# Mutating a minibinder against an HTH luxR-type domain-containing protein

The target is a bacterial HTH luxR-type domain-containing protein.

Target sequence: MQYKNKLKHINIKNGILLLAEKFNLTLSEKKVIYYIAAGLSVKSCSNLLDRNIKTISTQKRSAYRKMAITTDVELIHLMLTEFSISIEIT

Starting binder, the first reference: SKVEEILKLIEGFEEFVEYVIEEVKEILEDIGEDDEELKEDVVVSGAENLRIGYFILLEKAAKILQ

In silico complex, binder last:
């Protein structure tokens, strides 16, 4: 039975939510970062969230400022660091 | 040890890959049947993000081995 794998999936999703809480992201910022972390472009986020592209870009920039990063690559670095730490805790 | 550090990086990357694949699948389920351009964009963007994560993994592993 794959109980351990089910717990890993829950922890991964919770890890991203905890990152948002750690840096005091608003609900809107969290939703944008959630999609950007999965690889989606600002244009794709705009279509999926039904928000203007300029609004998505502003929310992304605001979230990145709170996380003290400037690029998508830096976001992936931060995620990989958080995931590596989570594995040690189990 | 260096081996243990690299194994932890690989496991973290595996979790990242799992996250991207599962989220892309969920997003594709939410997209309407007629929006093939958006579906293709989501898949291509997810793959690009996996490629970036892989290069970051290689960079981190190289630093550990040096």
């Amino acid at each position: 039975m794959q109980y351990k794998n089910k717990l890993k999936h829950i922890n991964i999703k919770n890890g991203i939510l905890l990152l948002a809480e750690k840096f005091n992201l608003t609900l809107s910022e969290k939703k944008v970062i959630y999609y950007i972390a999965a690889g989606l472009s600002v244009k794709s986020c705009s279509n999926l969230l039904d928000r203007n592209i300029k609004t998505i870009s502003t929310q992304k920039r605001s979230a990145y400022r709170k996380m003290a990063i400037t690029t998508d690559v830096e976001l992936i670095h931060l995620m990989l660091t958080e995931f590596s730490i989570s594995i040690e805790i189990t | 040890s260096k081996v243990e550090e690299i194994l932890k990086l690989i496991e973290g990357f595996e979790e990242f890959v799992e996250y991207v694949i599962e989220e892309v699948k969920e997003i594709l389920e939410d997209i309407g049947e007629d929006d093939e351009e958006l579906k293709e964009d989501v898949v291509v963007s997810g793959a690009e993000n996996l490629r970036i994560g892989y290069f970051i993994l290689l960079e981190k592993a190289a630093k550990i081995l040096q």

All structures and binding effects here are computed predictions, not measurements.

## Candidate 1: Ser45Gly

Ser45Gly is predicted to strengthen binding greatly and becomes the reference. Ser45, in binder helix 2, rests against target Gly39, which the new glycine only grazes. The binder also loses its Lys8 salt bridge and Asp41 hydrogen bond, so the contacts do not explain the gain. Removing the side chain may relieve crowding against the target loop.

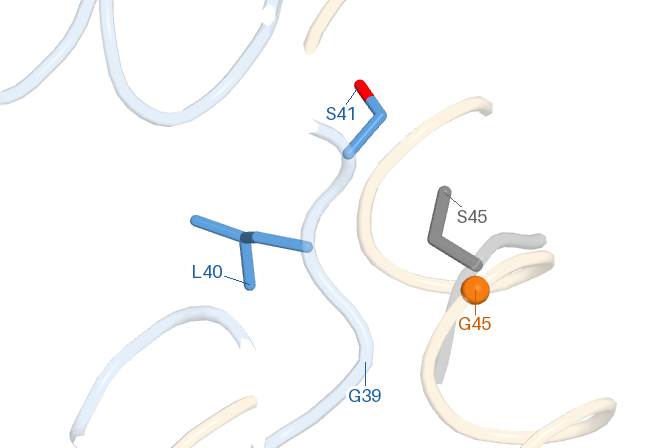
Ser45Gly beside target Gly39, Leu40 and Ser41, with the old residue gray, the new one orange and the target residues blue. Each close-up shows one of several predicted models, with close polar atoms joined by dashes; the text follows the consensus of the predictions, so the two can differ.

## Candidate 2: Tyr19Phe and Leu38Trp

With Tyr19Phe and Leu38Trp, predicted affinity rises sharply, and both are kept. In helix 1, Phe19 stays among target Ile12, Ile16, Tyr34, Ala37 and Ala38, giving up tyrosine's contact with Met79 and hydrogen bond to the Tyr34 backbone. In helix 2, Trp38 meets target Asn47 and Leu48 rather than Ser44 and Asn47, while binder Asp41 gains hydrogen bonds to target Ser41 and Ser44. A less polar ring in a greasy pocket, the broad indole, or both could be responsible.

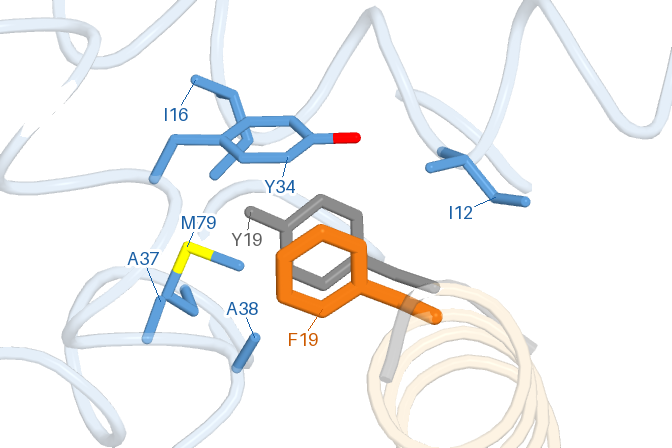
Tyr19Phe among target Ile12, Ile16, Tyr34, Ala37, Ala38 and Met79.

## Candidate 3: Glu11Leu and Gly45Asp

Glu11Leu with Gly45Asp is predicted to weaken binding severely, so the reference stands. Light contacts with target Ile87 and Gly39 disappear, neither new residue finds a stable partner, and the binder shifts, losing its Asp41 hydrogen bonds. Aspartate may crowd the target loop, though its effect is not isolated.

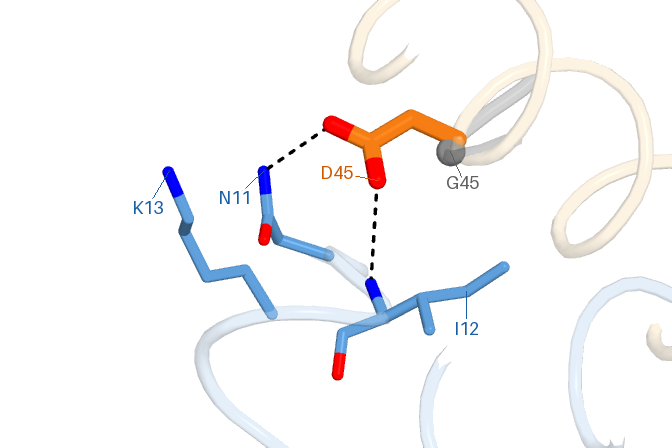
Gly45Asp with target Asn11, Ile12 and Lys13, the old binder overlaid on the new pose.

## Candidate 4: Glu23Arg, Asn49Leu and Lys60Arg

Predicted affinity falls steeply with Glu23Arg, Asn49Leu and Lys60Arg, and none is kept. This binder cannot be placed reliably, leaving only the old contacts as clues. Binder Glu23 hydrogen-bonds to target Tyr34, and binder Asn49 to the backbone of target Ile36 and Ala37, while Lys60 makes little contact. Reversing the glutamate's charge or removing the asparagine's amide could each be costly.

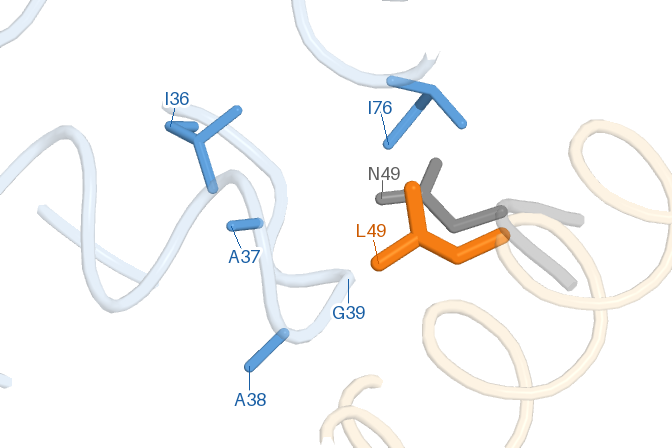
Asn49Leu beside target Ile36, Ala37, Gly39 and Ile76.

## Candidate 5: Lys60Glu

Lys60Glu leaves predicted affinity about level and is not adopted. Where the helix 2 lysine brushes target His77 and Thr81, glutamate lies against both and hydrogen-bonds to the histidine. Binder Phe16 meanwhile loses target Phe83. A new hydrogen bond may bring little when it replaces bonds to water.

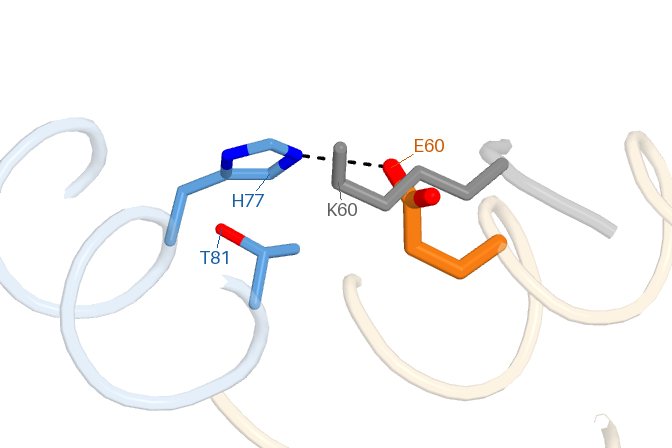
Lys60Glu next to target His77 and Thr81.

## Candidate 6: Trp38Leu and Ile56Thr

Trp38Leu and Ile56Thr are predicted to weaken binding greatly and are dropped. Leu38 trades target Leu48 for Ser44, and the binder Asp41 hydrogen bonds that arrived alongside tryptophan vanish. In helix 2, Thr56 hydrogen-bonds to target His77 but loses Ile76. Both mutations shrink nonpolar side chains, plausibly leaving hydrophobic target surface less covered.

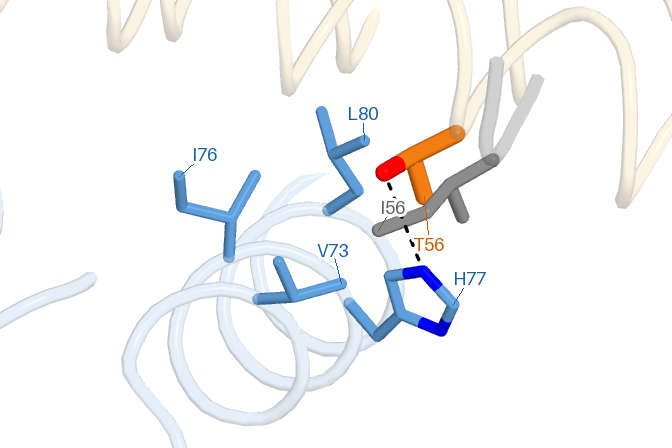
Ile56Thr facing target Val73, Ile76, His77 and Leu80.

## Candidate 7: Glu11Ile and Gly12Val

Predicted affinity rises with Glu11Ile and Gly12Val, giving a new reference. The old helix 1 residues only skim the target. Now Ile11 contacts target Leu7 and Ile87, and Val12 nestles against target Leu80, Phe83, Ser84 and Ile87. Binder Lys8 also engages target Ile87 and Ile89. Branched hydrocarbon side chains appear to suit this largely nonpolar patch.

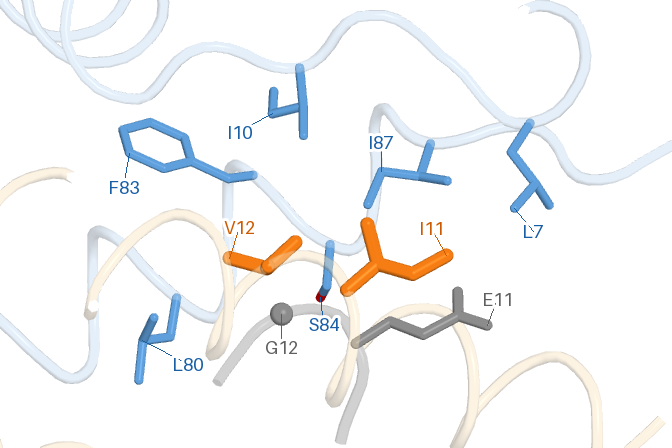
Gly12Val and Glu11Ile with target Leu7, Leu80, Phe83, Ser84 and Ile87.

## Candidate 8: Glu23Tyr

Glu23Tyr causes a large fall in predicted affinity and is discarded. Tyrosine preserves this helix 1 position's packing against target Tyr34 and Ala38, but loses the salt bridge to target Lys13 and the hydrogen bond to Tyr34. This single mutation suggests that the carboxylate supplies something aromatic bulk cannot.

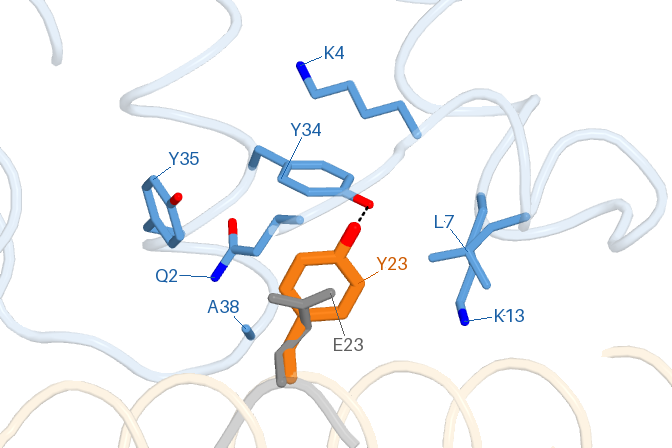
Glu23Tyr near target Lys13, Tyr34 and Ala38.

## Candidate 9: Val42Leu and Asn49Asp

Together, Val42Leu and Asn49Asp are predicted to weaken binding sharply, and neither is retained. No dependable bound arrangement emerges. In the reference, Val42 lightly meets target Leu40 and Ser44, while Asn49 bonds to the target backbone. Aspartate matches asparagine's shape but cannot donate hydrogen bonds, a plausible cause, although the larger leucine may contribute.

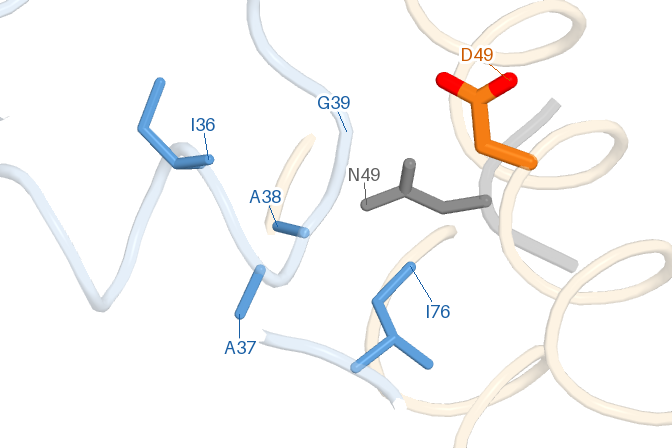
Asn49Asp overlaid on the earlier design's pose, beside target Ile36, Ala37, Gly39 and Ile76.

## Candidate 10: Glu15Gly, Phe16Tyr and Gly53Ala

Glu15Gly, Phe16Tyr and Gly53Ala are predicted to strengthen binding, and all enter the reference. In helix 1, Tyr16 keeps target Met79, exchanges Ile76 and Leu80 for Ile12, and hydrogen-bonds to the Ala37 backbone. Gly15 retains little of glutamate's contact with target Ile10 and Ile12. In helix 2, Ala53 grazes target Ile76 and Leu80 much as glycine does. The new hydroxyl may help, but the credit cannot be divided.

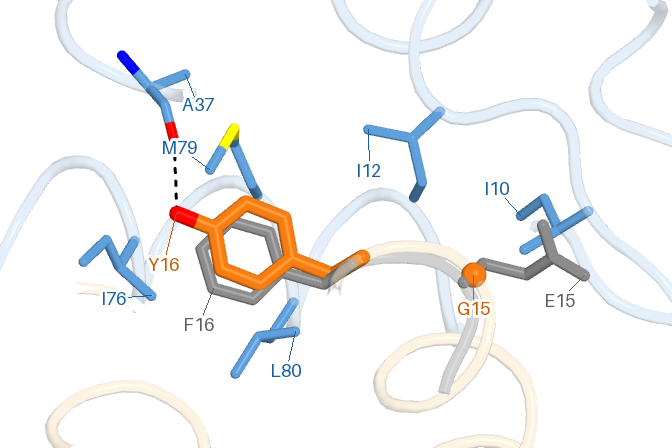
Phe16Tyr and Glu15Gly with target Ile10, Ile12, Ala37 and Met79.

## Candidate 11: Glu4Ile

Glu4Ile makes no appreciable difference to predicted binding, so glutamate stays. Near the binder's N-terminus, either side chain only just reaches target Ile89. The position is probably too peripheral for added hydrophobicity to count.

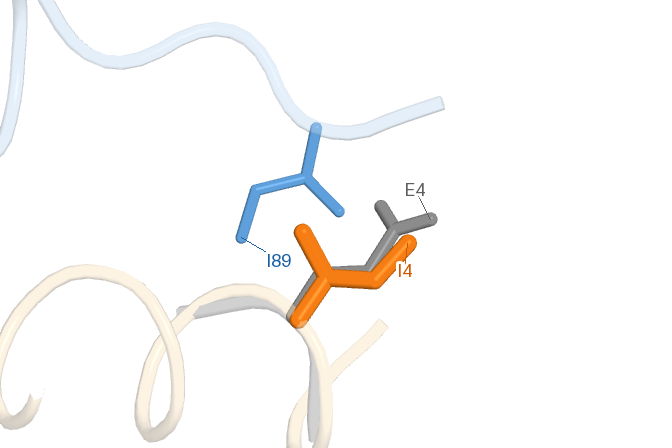
Glu4Ile near target Ile89.

## Candidate 12: Glu22Tyr, Gly45Leu and Asn49Leu

With Glu22Tyr, Gly45Leu and Asn49Leu, predicted affinity falls far below the reference, which is retained. The binder's placement is too uncertain to assign new contacts. Glu22 has no lasting partner to lose, so suspicion falls on the leucines: one adds bulk beside target Gly39, and the other removes the amide that bonds to target Ile36 and Ala37.

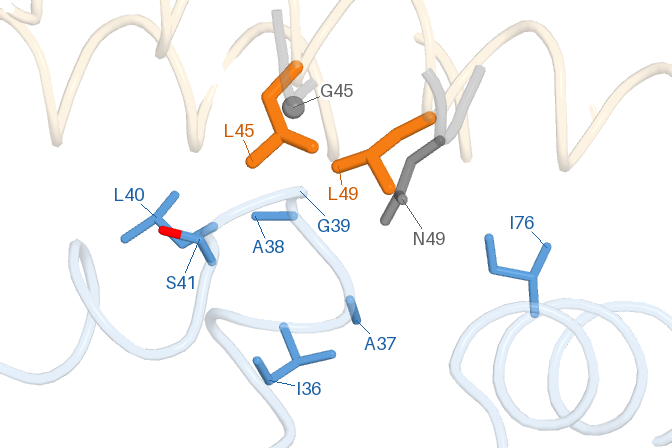
Asn49Leu and Gly45Leu overlaid on the earlier design's pose, with target Ile36 through Ser41 and Ile76.

## Candidate 13: Glu22Trp and Ile56Leu

Predicted affinity holds roughly steady with Glu22Trp and Ile56Leu, and neither is adopted. Binder position 22 still has no stable contact. Leu56 keeps target Ile76, His77 and Leu80 and adds Val73, while binder Lys60 loses its hold on target His77 and Thr81. This patch seems to accept either aliphatic side chain.

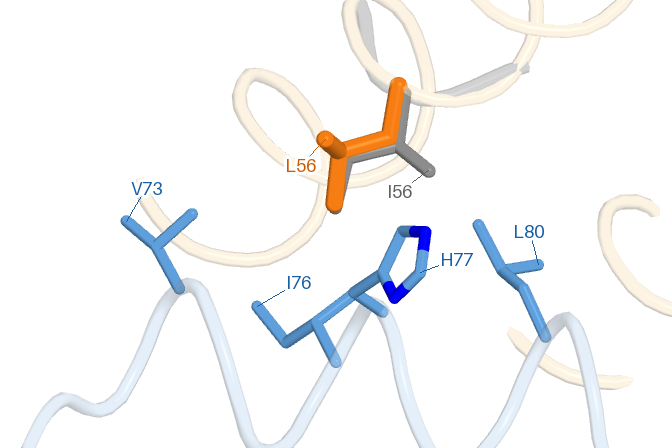
Ile56Leu facing target Val73, Ile76, His77 and Leu80.

## Candidate 14: Leu9Ala, Ile11Glu and Glu22Asp

Leu9Ala, Ile11Glu and Glu22Asp, all in helix 1, are predicted to weaken binding and are set aside. Ala9 loses a faint contact with target Ser84, Glu11 leaves target Ile87 for target Lys8, and Asp22 hydrogen-bonds to target His9. Binder Leu7 and Lys8 release target Ile89 and Ile87, respectively. New polar contacts apparently do not repay the lost packing on that loop.

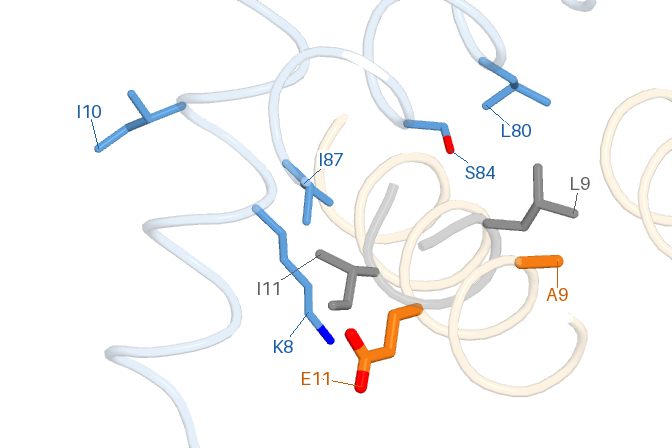
Ile11Glu and Leu9Ala with target Lys8, Ser84 and Ile87.

## Candidate 15: Glu18Gln

Glu18Gln is predicted to leave binding essentially unchanged and is not kept. Neither side chain at this helix 1 position contacts the target consistently, which probably explains why removing the charge matters little.

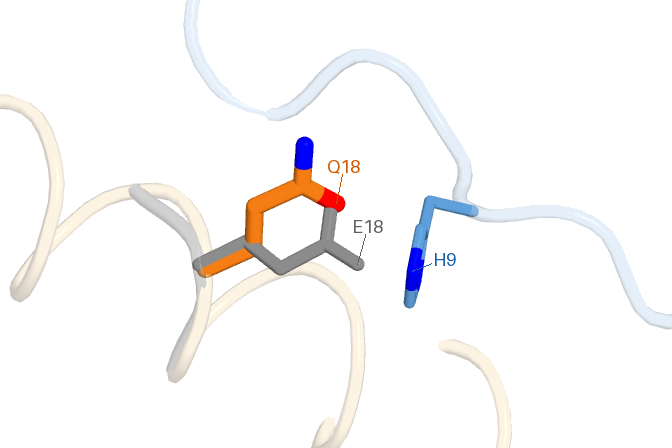
Glu18Gln with target His9.

## Candidate 16: Lys8Trp and Gly45Lys

Lys8Trp and Gly45Lys bring a steep fall in predicted affinity, leaving the reference in place. Trp8 still touches target Ile87 but loses the hydrogen bond to its backbone and the contact with Ile89. Binder Ile11 and Val12 also lose target Ile87. Lys45 forms a salt bridge with target Asp72, yet bulk at this position, the loosened helix 1 contacts, or both seem to outweigh it.

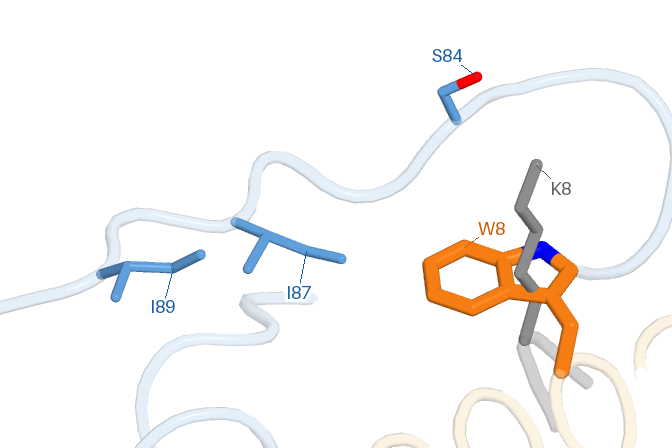
Lys8Trp beside target Ser84, Ile87 and Ile89.

## Candidate 17: Tyr16Leu and Val20Ile

After Tyr16Leu and Val20Ile, predicted affinity is about the same, and the reference stays. Leu16 keeps target Ile12, swaps Met79 for Leu80 and loses the hydrogen bond to Ala37. Ile20, a helical turn away, contacts target Ala38 just as valine does. The tyrosine's hydrogen bond therefore looks dispensable, at least in this pairing.

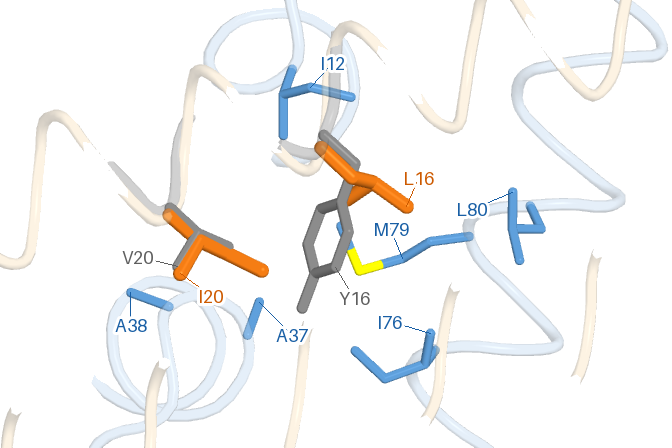
Tyr16Leu and Val20Ile with target Ile12, Ala37, Ala38, Met79 and Leu80.

## The final design

Candidate 10 is the best overall, with predicted binding far stronger than the starting binder's. It carries Glu11Ile, Gly12Val, Glu15Gly, Phe16Tyr, Tyr19Phe, Leu38Trp, Ser45Gly and Gly53Ala.

Final sequence: SKVEEILKLIIVFEGYVEFVIEEVKEILEDIGEDDEEWKEDVVVGGAENLRIAYFILLEKAAKILQ

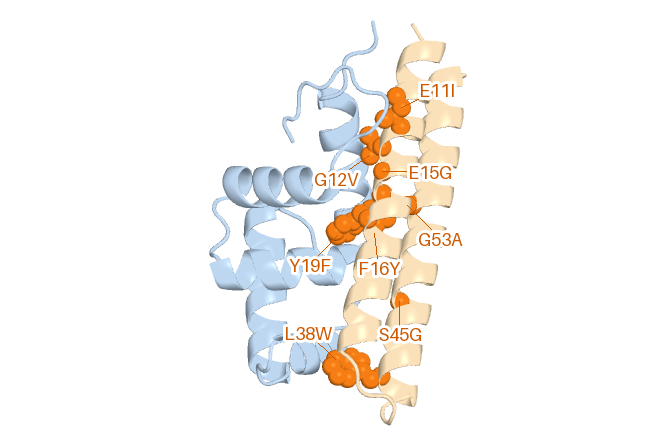
The final complex, with the target pale blue, the binder pale orange and side chains that differ from the start as orange spheres.

## What this target wants from a binder

The predictions most directly favor glycine at binder position 45, facing target Gly39, and glutamate at 23, pairing with target Lys13 and Tyr34. Each is supported by a single mutation. They also favor Asn49 as a hydrogen-bond donor to the backbone of target Ile36 and Ala37. Every candidate replacing it lacks a reliable placement, though each carries other mutations too.

Around these positions, the predictions favor hydrophobic coverage, judging from combined mutations. Binder Ile11 and Val12 cover the patch around target Ile87, supported by binder Lys8. Phe19 sits among target Ile12, Ile16 and Tyr34, Trp38 reaches target Leu48, and isoleucine or leucine at 56 lies against target Ile76 and Leu80. Position 16 takes tyrosine, or leucine alongside Ile20. Binder Ile27 and Ile52 add packing and Asp41 bonds to target Ser41 and Ser44, but their alternatives are untested.

Changes at binder positions 4, 18, 22 and 60 show no predicted benefit. The predictions argue against bulk or charge at 45, losing the carboxylate at 23 or the amide at 49, and trading nonpolar packing at 11 or 56 for polar contacts.